Client: The target is a phage Gp36 family protein from Comamonadaceae, possibly just one domain of it.

Target sequence: MPYATPERFIESYGLEETVQLLTDEEKLLTAQLLKDAIAGTWTGSPSQEEKDAALSALGRFMRKLETQSNVMDGYLRPAVVLPLSTEDANAGTLEECCLALTRCALSDDSDNSTEQMASCCKDWRSWLRDIANGKVKLAGANGQAVPQSGGTRTGQSKTMYQWPGHGMGTWRGRP

Starting nanobody: EVQLVESGGGVVQPGGSLRLSCVASRITPILLIRAWYRQTPGNQRDWLATIFSSGITNYADSVKGRFTVSRDNAKNTVYLQMNSLRPEDTALYYCRDFDFGYWGQGTLVTVSS

Modelled complex:
Amino acid sequence: MPYATPERFIESYGLEETVQLLTDEEKLLTAQLLKDAIAGTWTGSPSQEEKDAALSALGRFMRKLETQSNVMDGYLRPAVVLPLSTEDANAGTLEECCLALTRCALSDDSDNSTEQMASCCKDWRSWLRDIANGKVKLAGANGQAVPQSGGTRTGQSKTMYQWPGHGMGTWRGRP
Amino acid sequence: EVQLVESGGGVVQPGGSLRLSCVASRITPILLIRAWYRQTPGNQRDWLATIFSSGITNYADSVKGRFTVSRDNAKNTVYLQMNSLRPEDTALYYCRDFDFGYWGQGTLVTVSS
């Protein structure tokens, strides 16, 4: 459903930053509480207030991933048949875009923005706009352009476009 | 506006079973994290169980093994199956979402001999 997950966000940006982006005024959220909420089980004996804070943080986190995926779909829909197949959705660039946009949205909400984050998100939004306008075609899992919407599907380009952002890595190979 | 509606409460004898439902309105997006709570008079709401959109669940020790939470994403509904009910389980039962932080109005469960 969303193009990215909490686990992949933590792999990309680290647990400490993720906790900082999700911390509310009561400052109850810890790294362990967030990990436990994601895993669906509690270690130690956290108070009910700590559990509720962790679940609220995770709810905001997952909702933001969903919202940013819906924003991305708004750009994709003029050019791309949605929903994408699982294989095409997992081709990697959409995940990286979703992670970046979510980081920016969480940073804005928590007053933790940087110029580097904002610039990165402007680049990803430009990339999405280029897909919406037909200037860039999104490559699918087989290396061909994903099915196009609103027009003819004949004569599709076979080229793999260079995408902004980092290449996909495993969580072990990426900090 | 998110609206959560619990149903399925009633009167049951000790050892009995009930199944509670919590439906989100059809205009609500699929809620990703939902939980069940209960409240007795003069006390705060106690957490019972949480269910994620993935199907992962966790439970309070007081109900583990007796209560089961499940979900039907197509109906945007969560369920609480309550077995081996005890008089201590008498309470007003609430569902909650953690996506937006809304609560249902509650459904009363009474376990009496």
């Amino acid at each position: 459903m969303p193009y990215a997950t909490p686990e992949r966000f933590i792999e990309s940006y680290g647990l400490e930053e993720t906790v900082q982006l999700l911390t509310d005024e009561e400052k109850l959220l810890t790294a362990q509480l967030l990990k436990d909420a994601i895993a669906g089980t509690w270690t130690g004996s956290p108070s009910q207030e700590e559990k509720d804070a962790a679940l609220s943080a995770l709810g905001r986190f997952m909702r933001k991933l969903e919202t940013q995926s819906n924003v991305m779909d708004g750009y994709l829909r003029p050019a791309v048949v949605l929903p994408l197949s699982t294989e095409d959705a997992n081709a990697g660039t959409l995940e990286e875009c979703c992670l970046a946009l979510t980081r920016c949205a969480l940073s804005d909400d928590s007053d933790n923005s940087t110029e580097q984050m904002a610039s990165c998100c402007k680049d990803w939004r430009s990339w999405l706009r280029d897909i919406a306008n037909g200037k860039v075609k999104l490559a699918g899992a087989n290396g061909q352009a994903v099915p196009q919407s609103g027009g003819t599907r004949t004569g599709q380009s076979k080229t793999m476009y260079q995408w902004p952002g980092h290449g996909m890595g495993t969580w072990r190979g990426r900090p | 506006e998110v609206q959560l509606v619990e149903s399925g409460g009633g009167v049951v004898q000790p050892g009995g079973s009930l199944r509670l439902s919590c439906v989100a309105s059809r205009i609500t997006p699929i809620l990703l994290i939902r939980a069940w709570y209960r409240q007795t008079p003069g006390n705060q709401r106690d957490w019972l169980a949480t269910i994620f959109s993935s199907g992962i669940t966790n439970y309070a020790d007081s109900v583990k093994g007796r209560f089961t939470v499940s979900r039907d994403n197509a109906k945007n509904t969560v369920y609480l199956q309550m077995n081996s009910l005890r008089p201590e389980d008498t309470a007003l039962y609430y569902c909650r979402d953690f996506d937006f932080g809304y609560w249902g109005q509650g459904t009363l469960v009474t376990v009496s001999s």

Where is the site?

Consultant: It is mostly helical, spanning the target's Gln48 to Glu66 and a patch around Gly40. Numbering is sequential along each chain, not an antibody scheme. All structures and binding changes here are computed predictions, not observations. Each mutant is compared with the template, the best design so far.

Client: What does p.Phe98Leu do? This CDR3 ring rests on the target's Asp52, Leu55 and Ser56.

Consultant: It is predicted to impair binding severely, leaving no reliable pose. Leucine is hydrophobic too, but probably cannot cover the helix as a broad, flat ring does.

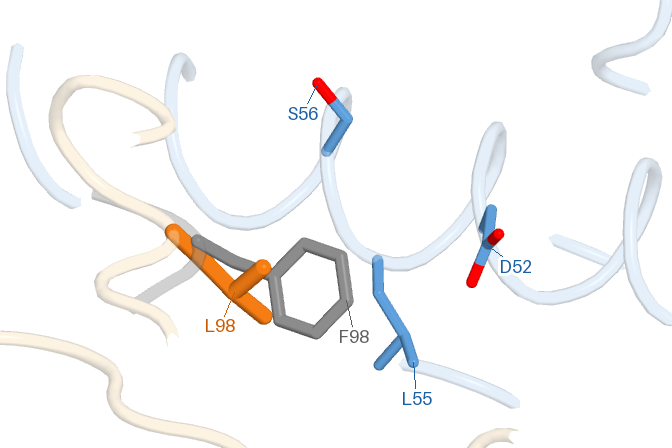
The p.Phe98Leu edit beside target Asp52, Leu55 and Ser56, with the old side chain gray, the new orange and target residues blue. In every panel, a dashed line is a polar contact in that particular model; some don't hold up in repeat predictions, and the text doesn't count them.

Client: And p.Leu32Tyr + p.Ile33Trp + p.Asn58Ser? In CDR1, Leu32 contacts target Met62 and Arg63, and Ile33 target Leu58 and Met62. In CDR2, Asn58 hydrogen-bonds to the target's Gly40 backbone.

Consultant: This mutant is expected to be a much weaker binder, and its placement is uncertain. Tryptophan may crowd the helix, or serine fall short of Gly40, but the effects cannot be separated.

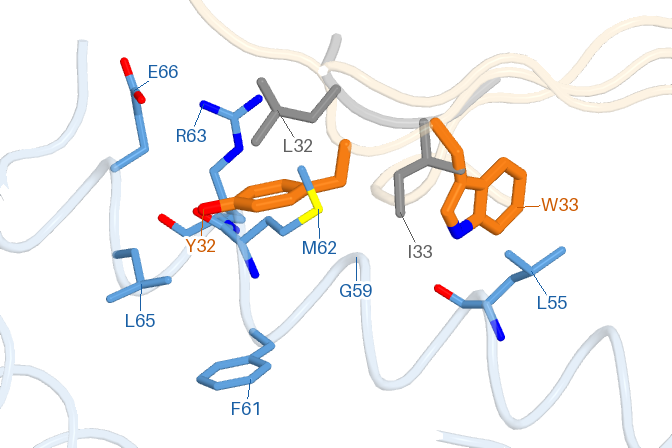
The p.Leu32Tyr and p.Ile33Trp edits, overlaid on the template's pose, near target Leu55, Met62, Arg63 and Glu66.

Client: How about p.Ile33Ala + p.Phe100Leu? Ile33 lies against target Leu58 and Met62, and Phe100 against target Arg63.

Consultant: The pair is predicted to impair binding, with no dependable pose. Both side chains shrink, so lost packing at either could be responsible.

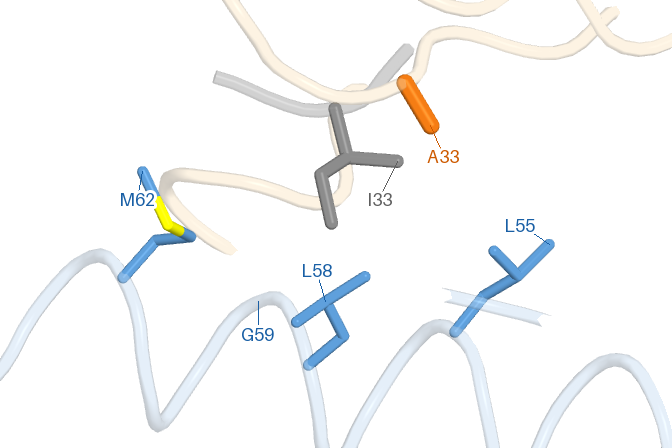
The p.Ile33Ala edit near target Leu55, Leu58 and Met62.

Client: Take p.Arg96Tyr + p.Phe98Ile. Arg96 forms a salt bridge with target Asp52, which Phe98 covers along with Leu55 and Ser56.

Consultant: Expect a far weaker binder, which cannot be placed with confidence. Removing both the positive charge and the ring plausibly leaves the target's Asp52 region poorly matched.

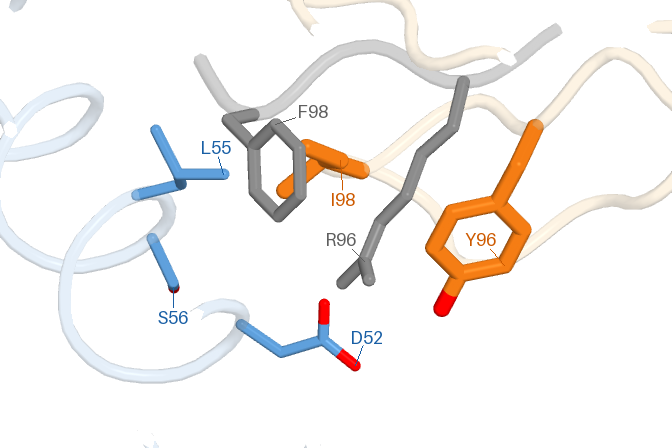
The p.Arg96Tyr and p.Phe98Ile edits beside target Asp52, Leu55 and Ser56.

Client: What about p.Asp99Asn, where the aspartate pairs with target Arg63?

Consultant: That is predicted to impair binding, and the pose becomes unreliable. Asparagine is similar in shape but neutral, which suggests the negative charge matters.

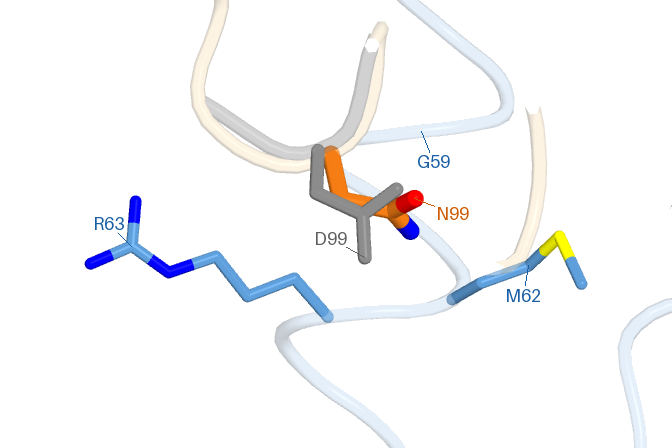
The p.Asp99Asn edit near target Gly59, Met62 and Arg63.

Client: And p.Ile30Arg? Ile30 makes a backbone hydrogen bond with target Arg63.

Consultant: This mutant is expected to be a stronger binder and becomes the template. The backbone bond stays, and Arg30 adds a salt bridge to target Glu66. Its length and positive charge probably let it use an acid that isoleucine cannot.

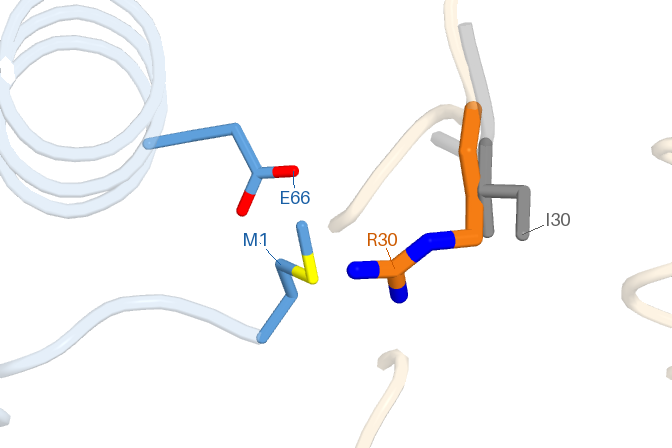
The p.Ile30Arg edit with target Met1 and Glu66.

Client: What happens with p.Leu32Phe? The leucine sits on target Met62 and Arg63.

Consultant: It is predicted to improve binding, so it carries forward. Phe32 keeps both contacts and reaches target Glu66, although the binder's Ile33 loses touch with Met62. The wider ring likely covers more of the helix.

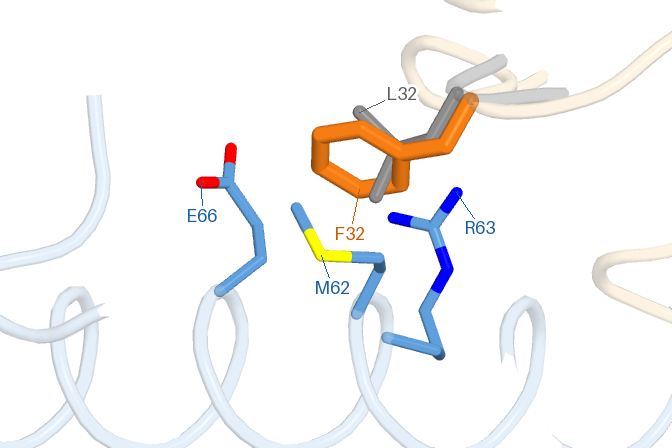
The p.Leu32Phe edit against target Met62, Arg63 and Glu66.

Client: How does p.Phe100Ser fare, replacing the CDR3 ring against target Arg63?

Consultant: It is expected to be a much weaker binder. Ser100 finds no lasting contact, the nanobody shifts, and its Arg30 loses the backbone bond to Arg63. An aromatic face suits arginine's flat, charged tip and may steady the whole arrangement.

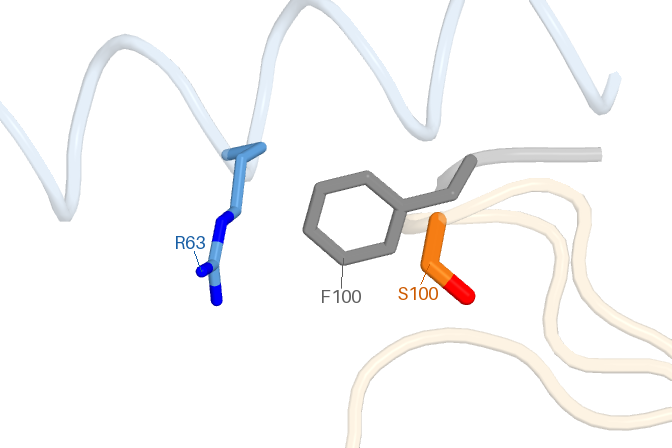
The p.Phe100Ser edit beside target Arg63.

Client: Consider p.Phe52Tyr + p.Gly101Asn. In the template, CDR2's Phe52 contacts target Gly40, Leu55 and Leu58, while Gly101 has no regular partner.

Consultant: Together they are predicted to improve binding, and both enter the template. Tyr52 leaves the leucines, lies against target Ala37 and Gly40, and hydrogen-bonds to the Ala37 backbone. Asn101 grazes target Ser56. The new hydrogen bond is a plausible reason, but neither edit appears alone.

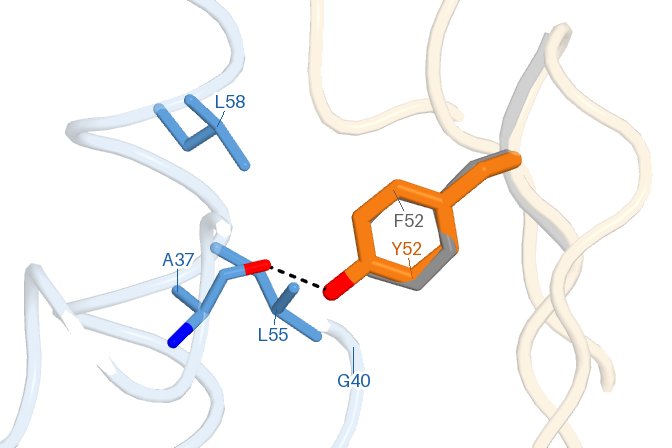
The p.Phe52Tyr edit among target Ala37, Gly40, Leu55 and Leu58.

Client: And p.Ile56Asn + p.Phe98Asn? Ile56 brushes target Ala39 and Gly40, while Phe98 covers target Asp52, Leu55 and Ser56.

Consultant: They are predicted to impair binding greatly, and no trustworthy pose emerges. Losing the ring could suffice, judging by p.Phe98Leu, so this says little about the binder's position 56.

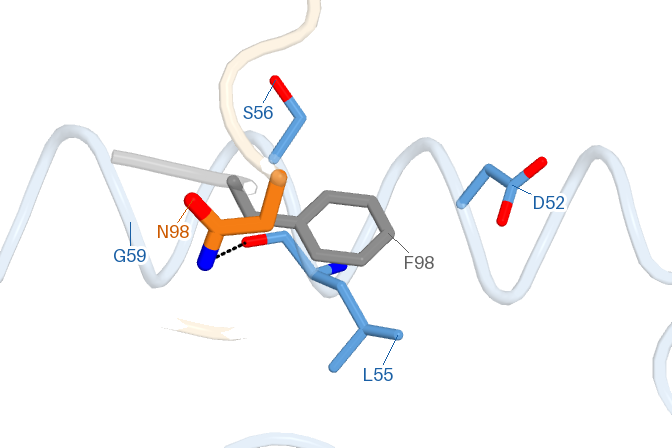
The p.Phe98Asn edit near target Asp52, Leu55 and Ser56.

Client: What of p.Ile33Arg + p.Tyr52Trp + p.Phe100Tyr? Ile33 now touches target Leu55 and Leu58, Tyr52 bonds to target Ala37, and Phe100 meets target Arg63.

Consultant: This is expected to be a far weaker binder, with its position unresolved. A charge against leucines and the loss of Tyr52's hydroxyl are both suspects, though no single edit can be blamed.

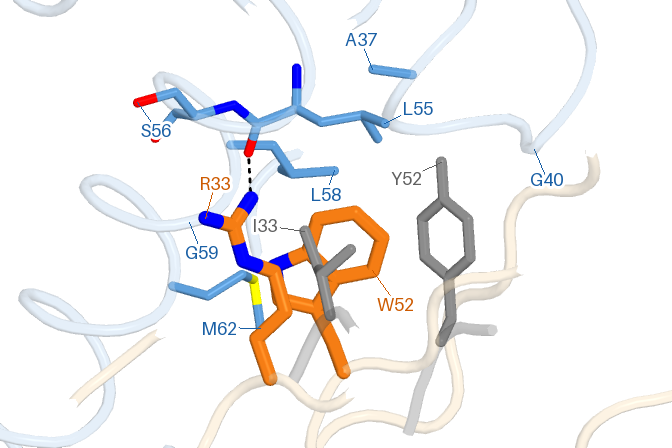
The p.Ile33Arg and p.Tyr52Trp edits near target Ala37, Gly40, Leu55 and Leu58.

Client: How about p.Phe32Val, where the ring spans target Met62, Arg63 and Glu66?

Consultant: The edit is predicted to impair binding sharply, without a credible pose. Valine is probably too short, consistent with phenylalanine also outdoing leucine here.

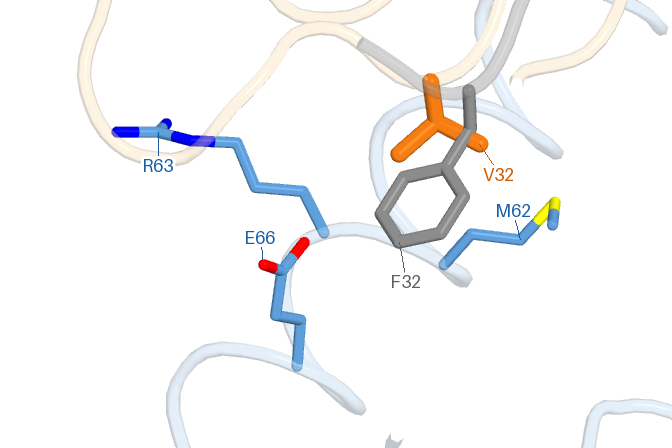
The p.Phe32Val edit beside target Met62, Arg63 and Glu66.

Client: And p.Arg30Asn + p.Phe98Thr + p.Phe100Gln? Arg30 engages target Arg63 and Glu66, Phe98 the patch around target Leu55, and Phe100 target Arg63.

Consultant: A much weaker binder is expected, with no convincing placement. A charge and two rings vanish together, and the earlier single edits suggest that losing either ring could be enough.

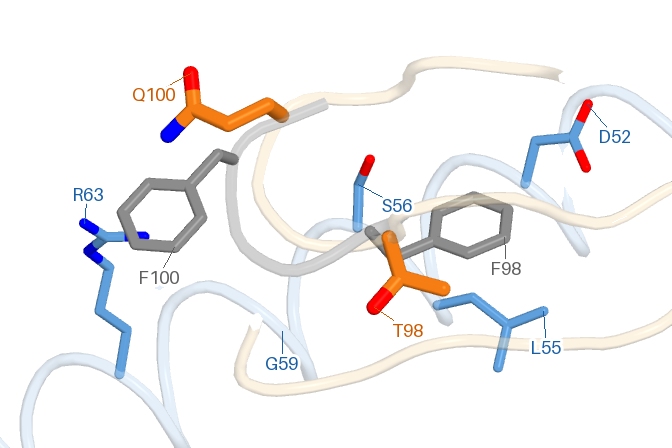
The p.Phe98Thr and p.Phe100Gln edits near target Asp52, Leu55, Ser56 and Arg63.

Client: What does p.Asn101Thr do? The asparagine only skims target Ser56.

Consultant: It is predicted to impair binding. Thr101 has no stable contact, the binder's Arg96 loses its salt bridge to target Asp52, and its Asp99 stops packing against target Arg63. Position 101 may therefore act indirectly, by shaping CDR3.

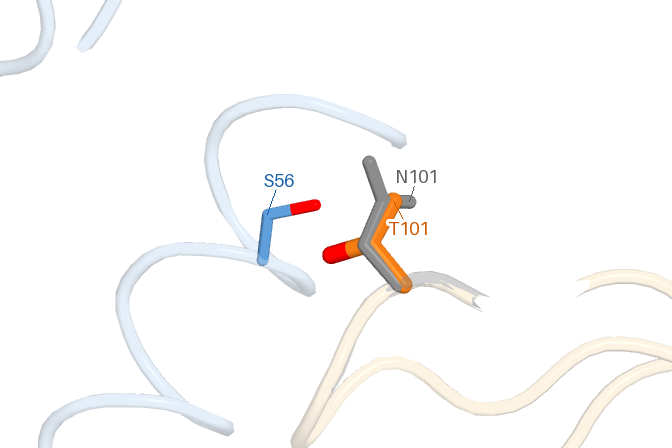
The p.Asn101Thr edit beside target Ser56.

Client: And p.Thr28Ser + p.Pro29Ser + p.Arg34Met? Of these CDR1 residues, only Pro29 consistently touches the target, lightly, at Arg63.

Consultant: The mutant is expected to be a stronger binder, and all three edits stay. Ser29 hydrogen-bonds to Arg63, while Ser28 and Met34 make no persistent contact. The binder's Arg30 loses its salt bridge to target Glu66, and its Asp99 loses packing against Arg63 but keeps that salt bridge. The new bond may outweigh the losses, though the contacts alone cannot apportion credit.

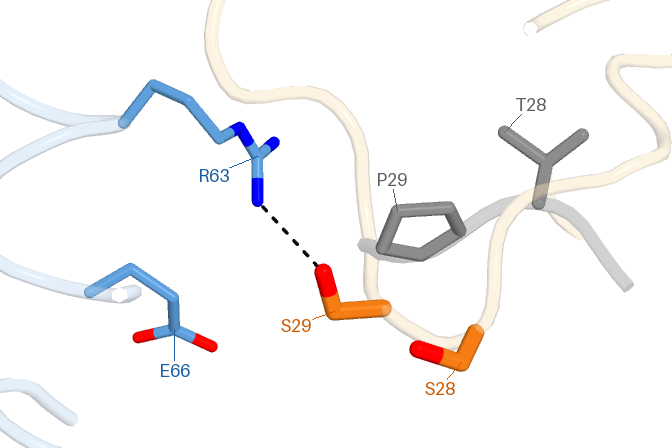
The p.Thr28Ser and p.Pro29Ser edits near target Arg63 and Glu66.

Client: Which design is best overall?

Consultant: That latest template, carrying p.Thr28Ser + p.Pro29Ser + p.Ile30Arg + p.Leu32Phe + p.Arg34Met + p.Phe52Tyr + p.Gly101Asn. It is expected to be a much stronger binder than the starting nanobody, and its interface is modelled with confidence.

Its sequence: EVQLVESGGGVVQPGGSLRLSCVASRISSRLFIMAWYRQTPGNQRDWLATIYSSGITNYADSVKGRFTVSRDNAKNTVYLQMNSLRPEDTALYYCRDFDFNYWGQGTLVTVSS

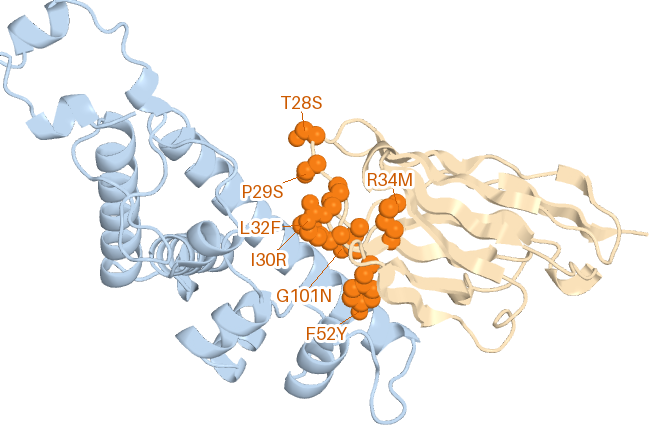
The final complex, with the target pale blue, the binder pale orange and side chains that differ from the start as orange spheres.

Client: So what does this target want from a binder?

Consultant: The predictions favor surrounding the target's Arg63 with a negative charge at binder position 99, rings at 32 and 100, and hydrogen bonds from Ser29 and the backbone of Arg30. The target's Asp52 region suits the binder's Phe98 ring, Arg96 charge and a hydrogen bond from framework Tyr37.

With less certainty, they favor the binder's hydrophobic Ile33 against target Leu55 and Leu58, and its Tyr52 and Asn58 bonding to the target backbone at Ala37 and Gly40. Asparagine is preferred to threonine at binder position 101, while the salt bridge to target Glu66 appears dispensable.

Above all, they argue against replacing the binder's rings at 32, 98 or 100 with smaller side chains, or neutralizing its Asp99.